# Mutating a minibinder against a tetratricopeptide repeat protein

The target is a tetratricopeptide repeat-containing protein from Mucilaginibacter.

Target sequence: MTNSHPYELFAAASQLVQQQLLFDAMRQFMDITRLYPDHELADDALYNAGLCHFHMNSFKSAILIFRELIQNYPDATIYQDDNTREFGRTAAKAHYSIINCYLGLNEVEEAKAELAMLSNFEDAYVFSAMNETISYKNLGLIAIQTFEQLK

Starting binder sequence: MKKLKVLRKAKKYISGDEDDFVNAFFSEEFMMKWVLIKKILEIVGGEEYEEIDVSNMSEEEIREKYKEWIKERKKIYKKVRKLLKKLEKEEKKQ

A model of the two together, with the target as the first chain:
């Protein structure tokens, strides 16, 4: 196929998210990864497919996609543009998201086991709403601790 | 007593004027916030929201199920906000 640019497909999938068409967005993000597995957006697209499942309350399906990302793209980094507020390896973001999936399933022990994997990703971080950096490891810890406080 | 403690902790995560879904979709803070909101409603409201298992569904069934879930998610937000307002009124009576 000589069409296209993964960037154009990624933008189109993002528009489907804006329209709350998350199943269609998920499929298109998955297609980017499958058609262009070596492209710099492949891991980011796969992550967004998992995120679509998360927001659709399909936590087990999201975990499977995030696991695929970790297995197939262990060293890929988050795509950077002028507005990016997330840094480091996309796999760190996937681990953090798996933690939230397990918490959504009320599986706290599995979430804690996943947190241990983030020890290898202290170079991955995001800017908070307060414009302070916070690692995905610390985000995962906070998510688990806050969830446990609700019991 | 336990429900009151849960609602007090929830206040900081539910305050705000944001349009809840579209503007928050890609936010790592929202991902955690959503899980907490869902858990708050389960504890305080006695409702359970099981994850959606799509493993034996056709694409048409999956698409319809997710449309229904997005509507339900908006209702969950509203229910939690109502419970917090009720708690605030009860605390002022003391």
């Amino acid at each position: 196929m000589t069409n296209s640019h993964p960037y154009e497909l990624f933008a189109a999938a993002s528009q489907l998210v804006q329209q709350q068409l998350l199943f269609d967005a998920m499929r298109q993000f998955m297609d980017i990864t499958r058609l262009y597995p070596d492209h710099e957006l492949a891991d980011d697209a796969l992550y967004n497919a998992g995120l679509c499942h998360f927001h659709m309350n399909s936590f087990k399906s999201a975990i499977l996609i995030f696991r695929e990302l970790i297995q197939n793209y262990p060293d890929a980094t988050i795509y950077q543009d002028d507005n990016t507020r997330e840094f480091g390896r996309t796999a760190a973001k996937a681990h953090y998201s798996i933690i939230n999936c397990y918490l959504g399933l009320n599986e706290v022990e599995e979430a804690k086991a996943e947190l241990a994997m983030l020890s290898n990703f202290e170079d991955a971080y995001v800017f908070s709403a307060m414009n302070e950096t916070i690692s995905y490891k610390n985000l995962g810890l906070i998510a688990i601790q806050t969830f446990e406080q609700l019991k | 007593m336990k429900k009151l403690k849960v609602l007090r902790k929830a206040k900081k995560y539910i305050s705000g004027d944001e349009d809840d879904f579209v503007n928050a979709f890609f936010s790592e803070e929202f991902m955690m916030k959503w899980v907490l909101i869902k858990k708050i409603l389960e504890i305080v409201g006695g409702e359970e929201y099981e994850e959606i298992d799509v493993s034996n569904m056709s694409e048409e069934e999956i698409r319809e199920k997710y449309k229904e879930w997005i509507k339900e998610r908006k209702k969950i937000y509203k229910k939690v906000r109502k419970l917090l307002k009720k708690l605030e009124k009860e605390e002022k009576k003391q």

All structures and binding effects here are computed predictions, not experimental measurements.

## 1. F25→Y, E51→Q, E59→W

The binder mutations F25→Y, E51→Q and E59→W are predicted to be tolerated, so the starting binder remains the reference, the design to build on and compare against. In helix 2, Y25 loses phenylalanine's contacts with target V17, L22, L51, C52 and H55, perhaps because a hydroxyl suits this largely nonpolar patch poorly. Loop residue Q51 keeps glutamate's contacts, while W59 in helix 4 trades a salt bridge with target R27 for packing.

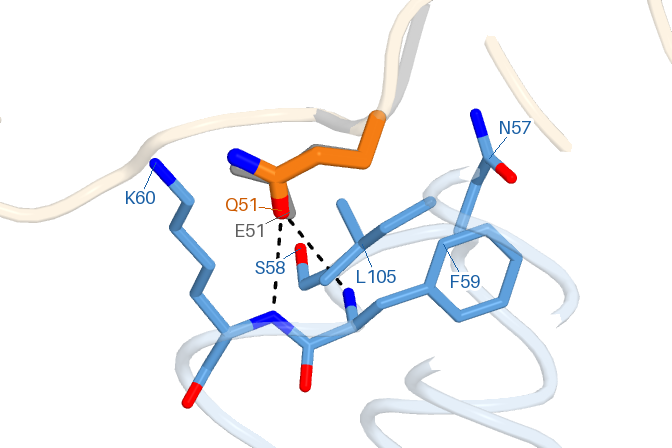
E51→Q, with the old side chain gray, the new one orange, and target F59, K60 and L105 among the blue residues. These views use one predicted model apiece and draw its polar contacts as dashes; the description keeps to bonds found in a majority of the models.

## 2. F25→L, E42→N, I43→V

Combining F25→L, E42→N and I43→V is predicted to be neutral. The smaller L25 retains only target L22 and H55. In helix 3, N42 gives up a marginal contact with target N106, and position 43 shifts from target L150 to K151.

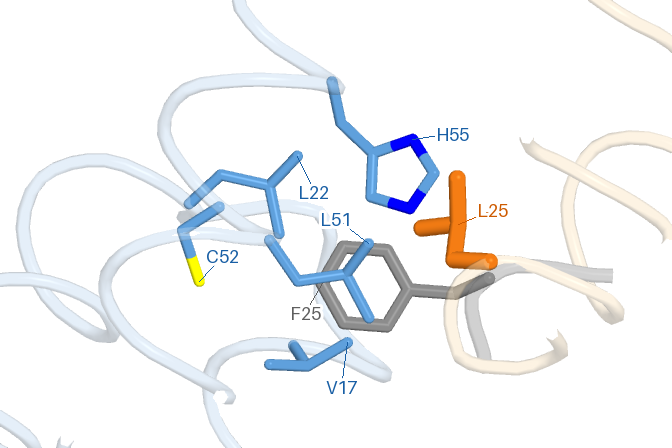
F25→L beside target V17, L22, L51, C52 and H55.

## 3. E51→D, W69→F

E51→D with W69→F leaves predicted binding about the same. Although shorter, D51 still hydrogen-bonds to the backbone of target F59 and K60. In helix 4, F69 cannot make tryptophan's hydrogen bond to the target H55 backbone, but still rests against M56 and N57.

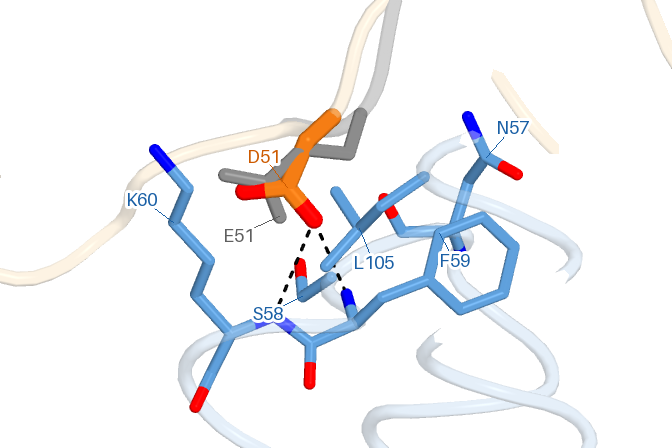
E51→D near target S58, F59, K60 and L105.

## 4. E28→F, W69→H, R73→N

Together, E28→F, W69→H and R73→N are predicted to be damaging. In helix 3, F28 removes a like-charge pairing with target E86 but forfeits a hydrogen bond to Y136. In helix 4, H69 loses the bond to the target H55 backbone, and N73 the bond to its side chain. These losses may add up, though no mutation is isolated.

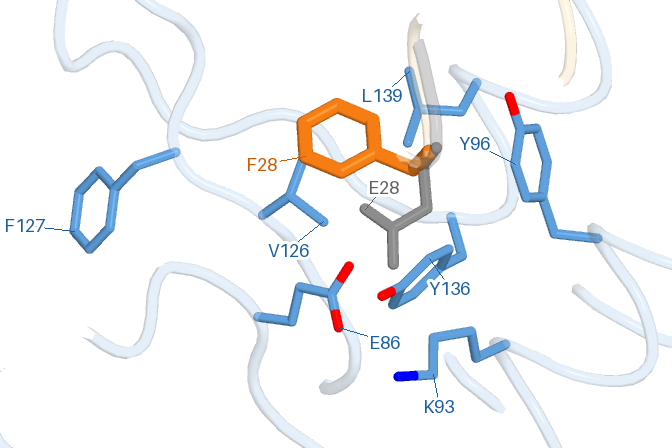
E28→F among target E86, Y96, V126, Y136 and L139.

## 5. V22→A, F30→L

The binder is predicted to tolerate V22→A and F30→L. Both smaller side chains keep their partners, which may explain why: A22 in helix 2 still meets target Q18, and L30 in helix 3 still meets target H55.

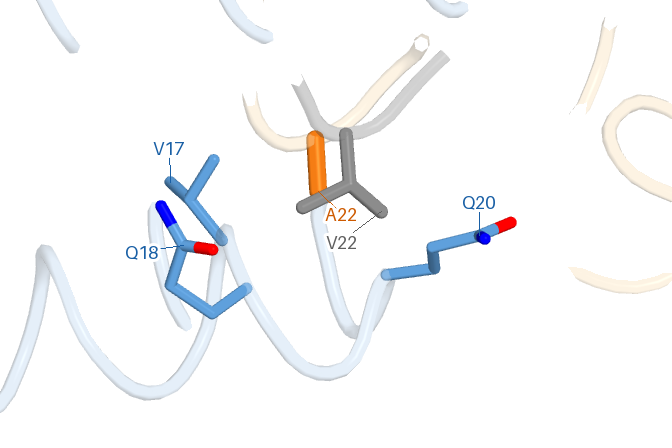
V22→A beside target V17, Q18 and Q20.

## 6. E28→R, M31→A, Y49→K

The predicted effect of E28→R, M31→A and Y49→K is neutral. R28 turns repulsion from target E86 into a salt bridge, but approaches the positive K93. In helix 3, A31 keeps target F54 while losing L51, S97 and N100. Loop residue K49 bonds through its backbone to target N57. Gains and losses may cancel.

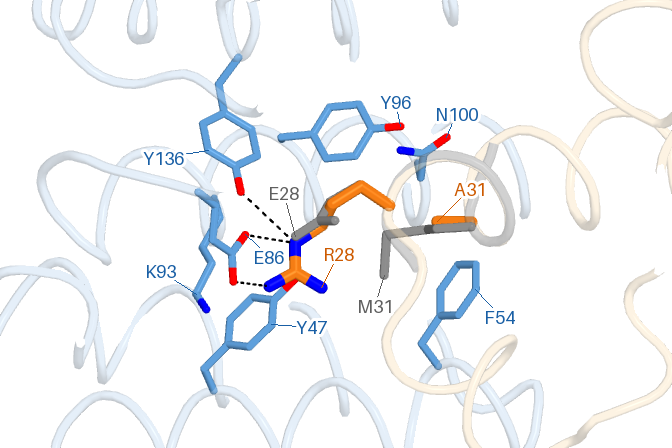
E28→R and M31→A with target F54, E86, K93, Y96 and N100.

## 7. V22→E, L36→S

V22→E and L36→S are predicted to be tolerated. E22 adds a hydrogen bond to target Q18. In helix 3, serine surrenders most of leucine's packing against target T146, F147 and L150, a loss the new bond might offset.

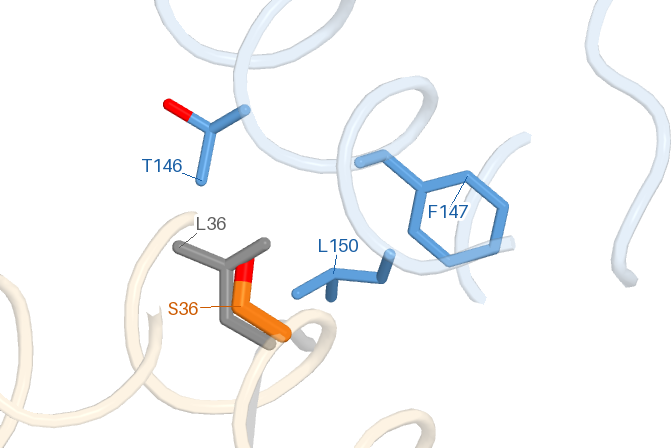
L36→S opposite target T146, F147 and L150.

## 8. F25→L, F30→G, Y49→F

With F25→L, F30→G and Y49→F, predicted binding is essentially unchanged. L25 keeps only target H55, G30 merely grazes that residue, and F49 loses a faint contact with target N57. The contacts do not explain why this thinner packing is tolerated.

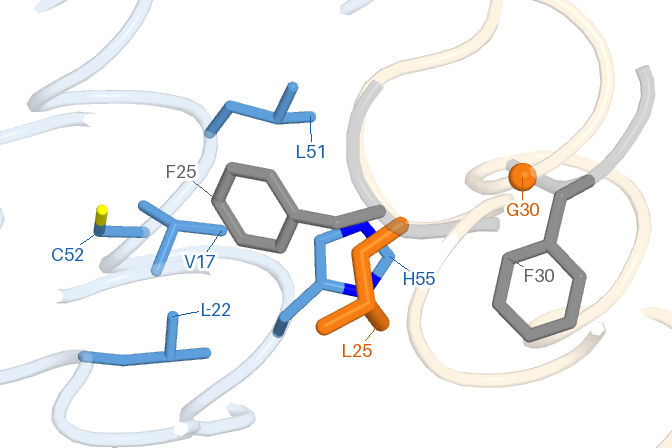
F25→L and F30→G near target V17, L22, L51, C52 and H55.

## 9. G45→E, E51→D, W69→F

The set G45→E, E51→D and W69→F is predicted to be strongly advantageous, and this design becomes the reference. D51 keeps its bonds to the target backbone and adds packing against S58. F69 touches target H55 instead of hydrogen-bonding to it, and binder I70 gains target M56.

Design 3 lacks only G45→E and is neutral, which points to that mutation, at least in this combination. Yet neither residue at 45 makes a lasting target contact. Glutamate may stabilize helix 3, since it favors helices more than glycine does.

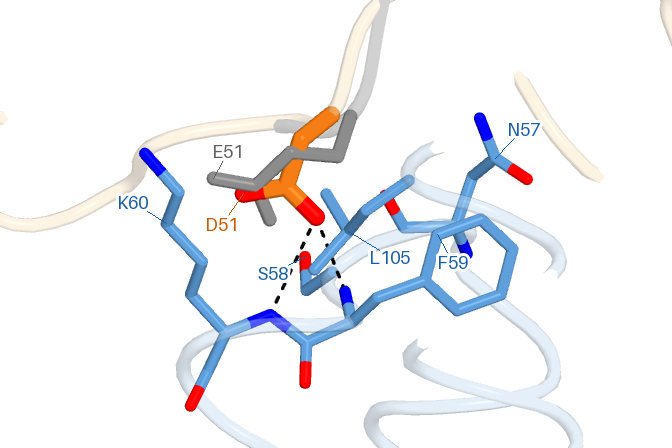
E51→D alongside target N57, S58, F59, K60 and L105.

## 10. F25→K, F26→A, D51→H

Adding F25→K, F26→A and D51→H to the new reference is predicted to be damaging. K25 abandons the patch around target L22 and L51, and its neighbor A26 loses only glancing contacts. H51 preserves aspartate's interactions. Removing both helix 2 rings while adding a charge may be responsible, since design 1 loses the position 25 contacts without a net penalty.

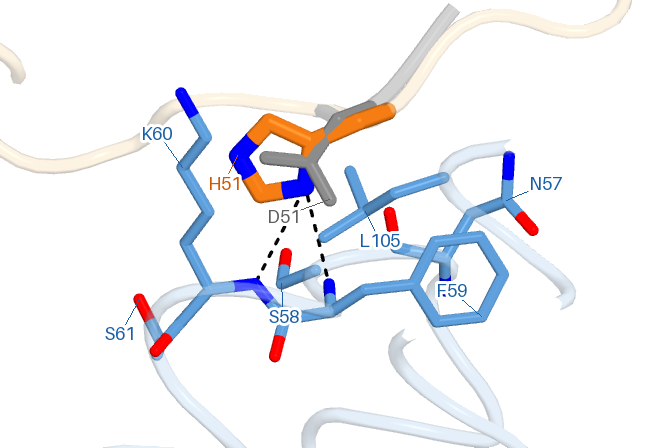
D51→H beside target S58, F59, K60 and L105.

## 11. K2→L, K33→L

K2→L paired with K33→L is predicted to be advantageous, and both carry forward into the reference. In helix 1, K2 touches target K151, whereas L2 lies against target T146, Q149 and L150. Binder K3 gains a hydrogen bond to the target K151 backbone. Leucine's nonpolar packing plausibly helps, but position 33 in helix 3, which has no persistent target contact, could contribute indirectly.

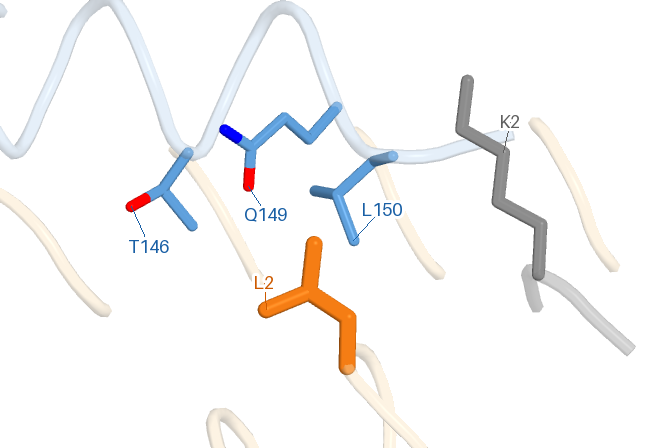
K2→L near target T146, Q149 and L150, with the old binder overlaid on the new pose.

## 12. I43→Y, F69→S

Against this reference, I43→Y and F69→S are predicted to be tolerated. Y43 keeps target L150 and K151. S69 hydrogen-bonds to target N57 and the M56 backbone, so polar contacts may compensate for the missing ring.

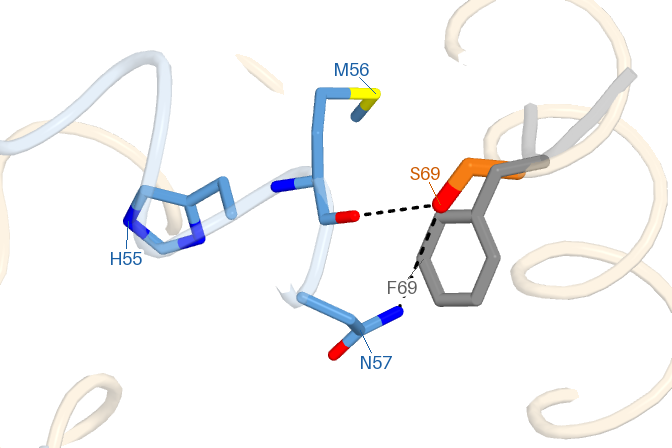
F69→S next to target H55, M56 and N57.

## 13. K12→H, F21→W

Little change is predicted for K12→H with F21→W. In helix 1, H12 loses a slight contact with target A129. In helix 2, W21 keeps target Q20 and L22, adds Q18, and exchanges packing against V17 for a bond to its backbone.

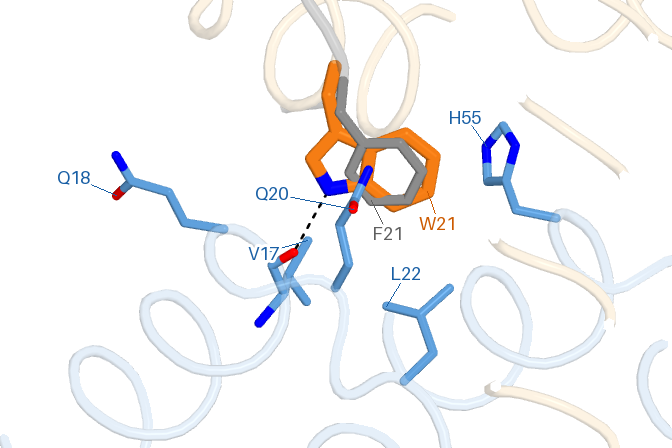
F21→W among target V17, Q18, Q20 and L22.

## 14. E28→N, M31→E

E28→N and M31→E are predicted to be neutral together. N28 replaces repulsion from target E86 with a hydrogen bond, but loses V126 and Y136. E31 keeps methionine's packing partners and bonds to target S97, suggesting that this site accepts a long polar side chain.

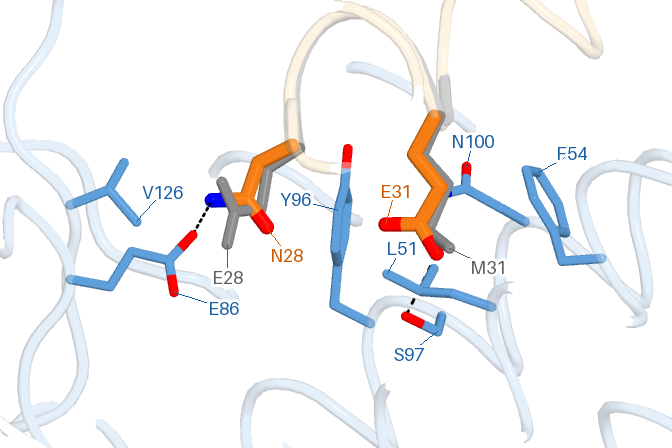
M31→E and E28→N with target F54, E86, Y96, S97 and N100.

## 15. A24→G, I52→V

The reference is predicted to tolerate A24→G and I52→V. Position 24 in helix 2 only brushes target H55 either way. Loop residue 52 bonds to target N57 and S58 through its backbone, probably why valine can stand in.

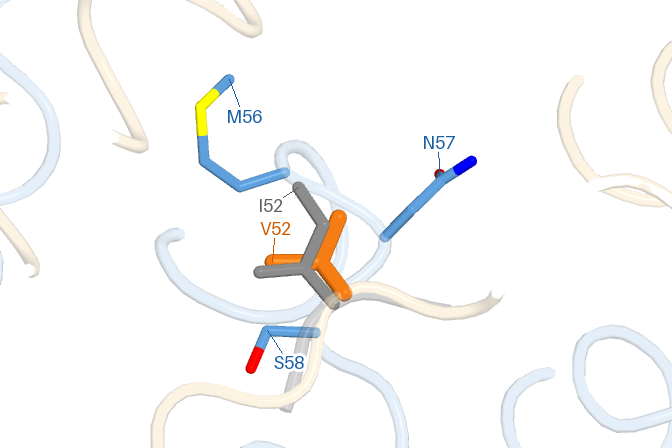
I52→V beside target M56, N57 and S58.

## 16. K3→D, E18→Y, V35→K

K3→D, E18→Y and V35→K are predicted to be severely damaging. In helix 3, V35 nestles among target F54, N100, L103, G104 and F147; K35 leaves them all and touches target F59. D3 loses the bond to target K151, binder L2 loses its packing, and Y18 in helix 2 drops a faint contact with target Q18. A long, charged lysine probably cannot occupy valine's mostly nonpolar pocket, though the other mutations may share the blame.

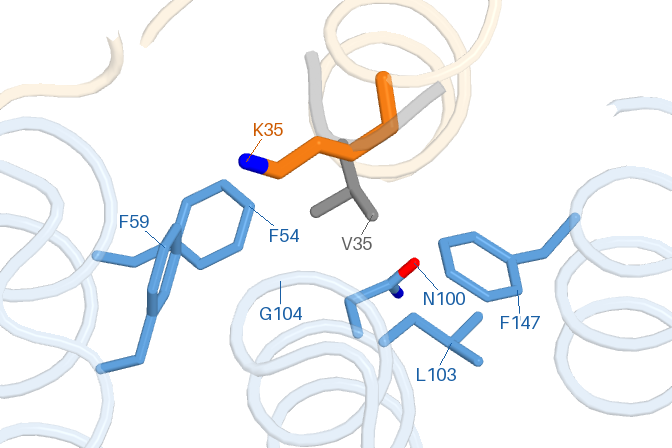
V35→K with target F54, F59, N100, L103, G104 and F147.

## 17. A24→G, R73→H

For A24→G with R73→H, the prediction is neutral. G24 remains peripheral. H73 keeps the bond to the target H55 backbone and replaces arginine's bond to that side chain with packing, apparently an even trade.

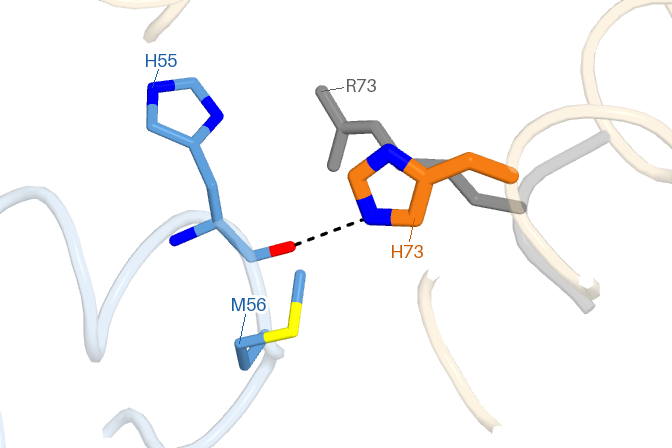
R73→H near target H55 and M56.

## 18. F21→D, E28→G

F21→D and E28→G are predicted to be tolerated. D21 keeps target Q20 but loses V17 and L22, while G28 retains only its backbone bond to target Y96. Relief of repulsion from target E86, and new packing by binder F26 and M31, may compensate.

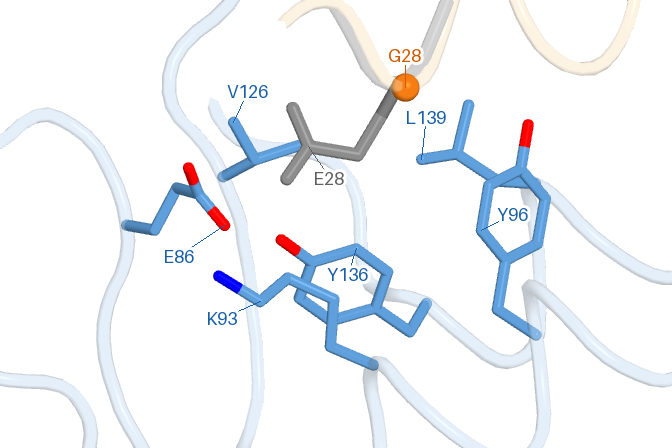
E28→G among target E86, Y96, V126 and Y136.

## What the predictions favor

Design 11 is the best overall, carrying K2→L, K33→L, G45→E, E51→D and W69→F. It is predicted to bind far better than the start, with a confidently modelled interface.

Final binder sequence: MLKLKVLRKAKKYISGDEDDFVNAFFSEEFMMLWVLIKKILEIVEGEEYEDIDVSNMSEEEIREKYKEFIKERKKIYKKVRKLLKKLEKEEKKQ

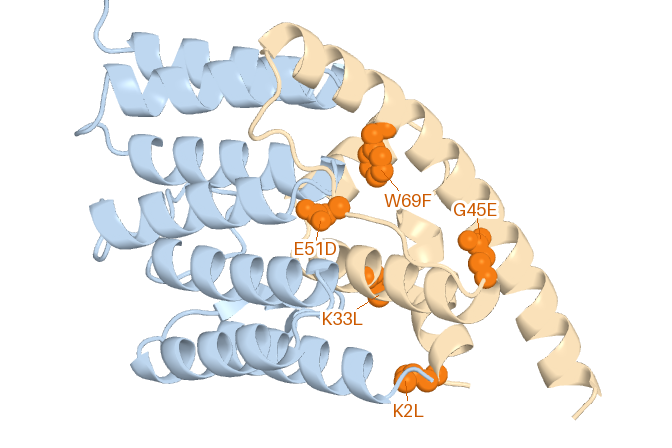
The final complex, with the target pale blue, the binder pale orange and the mutated side chains as orange spheres.

Binder helix 3 carries much of the interface. The predictions favor compact, nonpolar V35 between target F54 and F147, and glutamate over glycine at the noncontacting position 45. They also favor leucines at binder positions 2 and 33 together, with L2 joining L36, I40 and I43 around target L150.

The binder loop holds target N57 and S58 through the backbone of residue 52, where isoleucine or valine serves. In helix 4, I62, R63 and Y66 surround target F23, though none is tested, and position 69 accepts phenylalanine or serine. Binder F25 covers the patch around target L22 most fully, but tyrosine and leucine are tolerated.

The combinations to avoid are those that put lysine at binder position 35, strip both F25 and F26, or remove hydrogen bonds at 28, 69 and 73 together. An added salt bridge or hydrogen bond does not guarantee a predicted gain.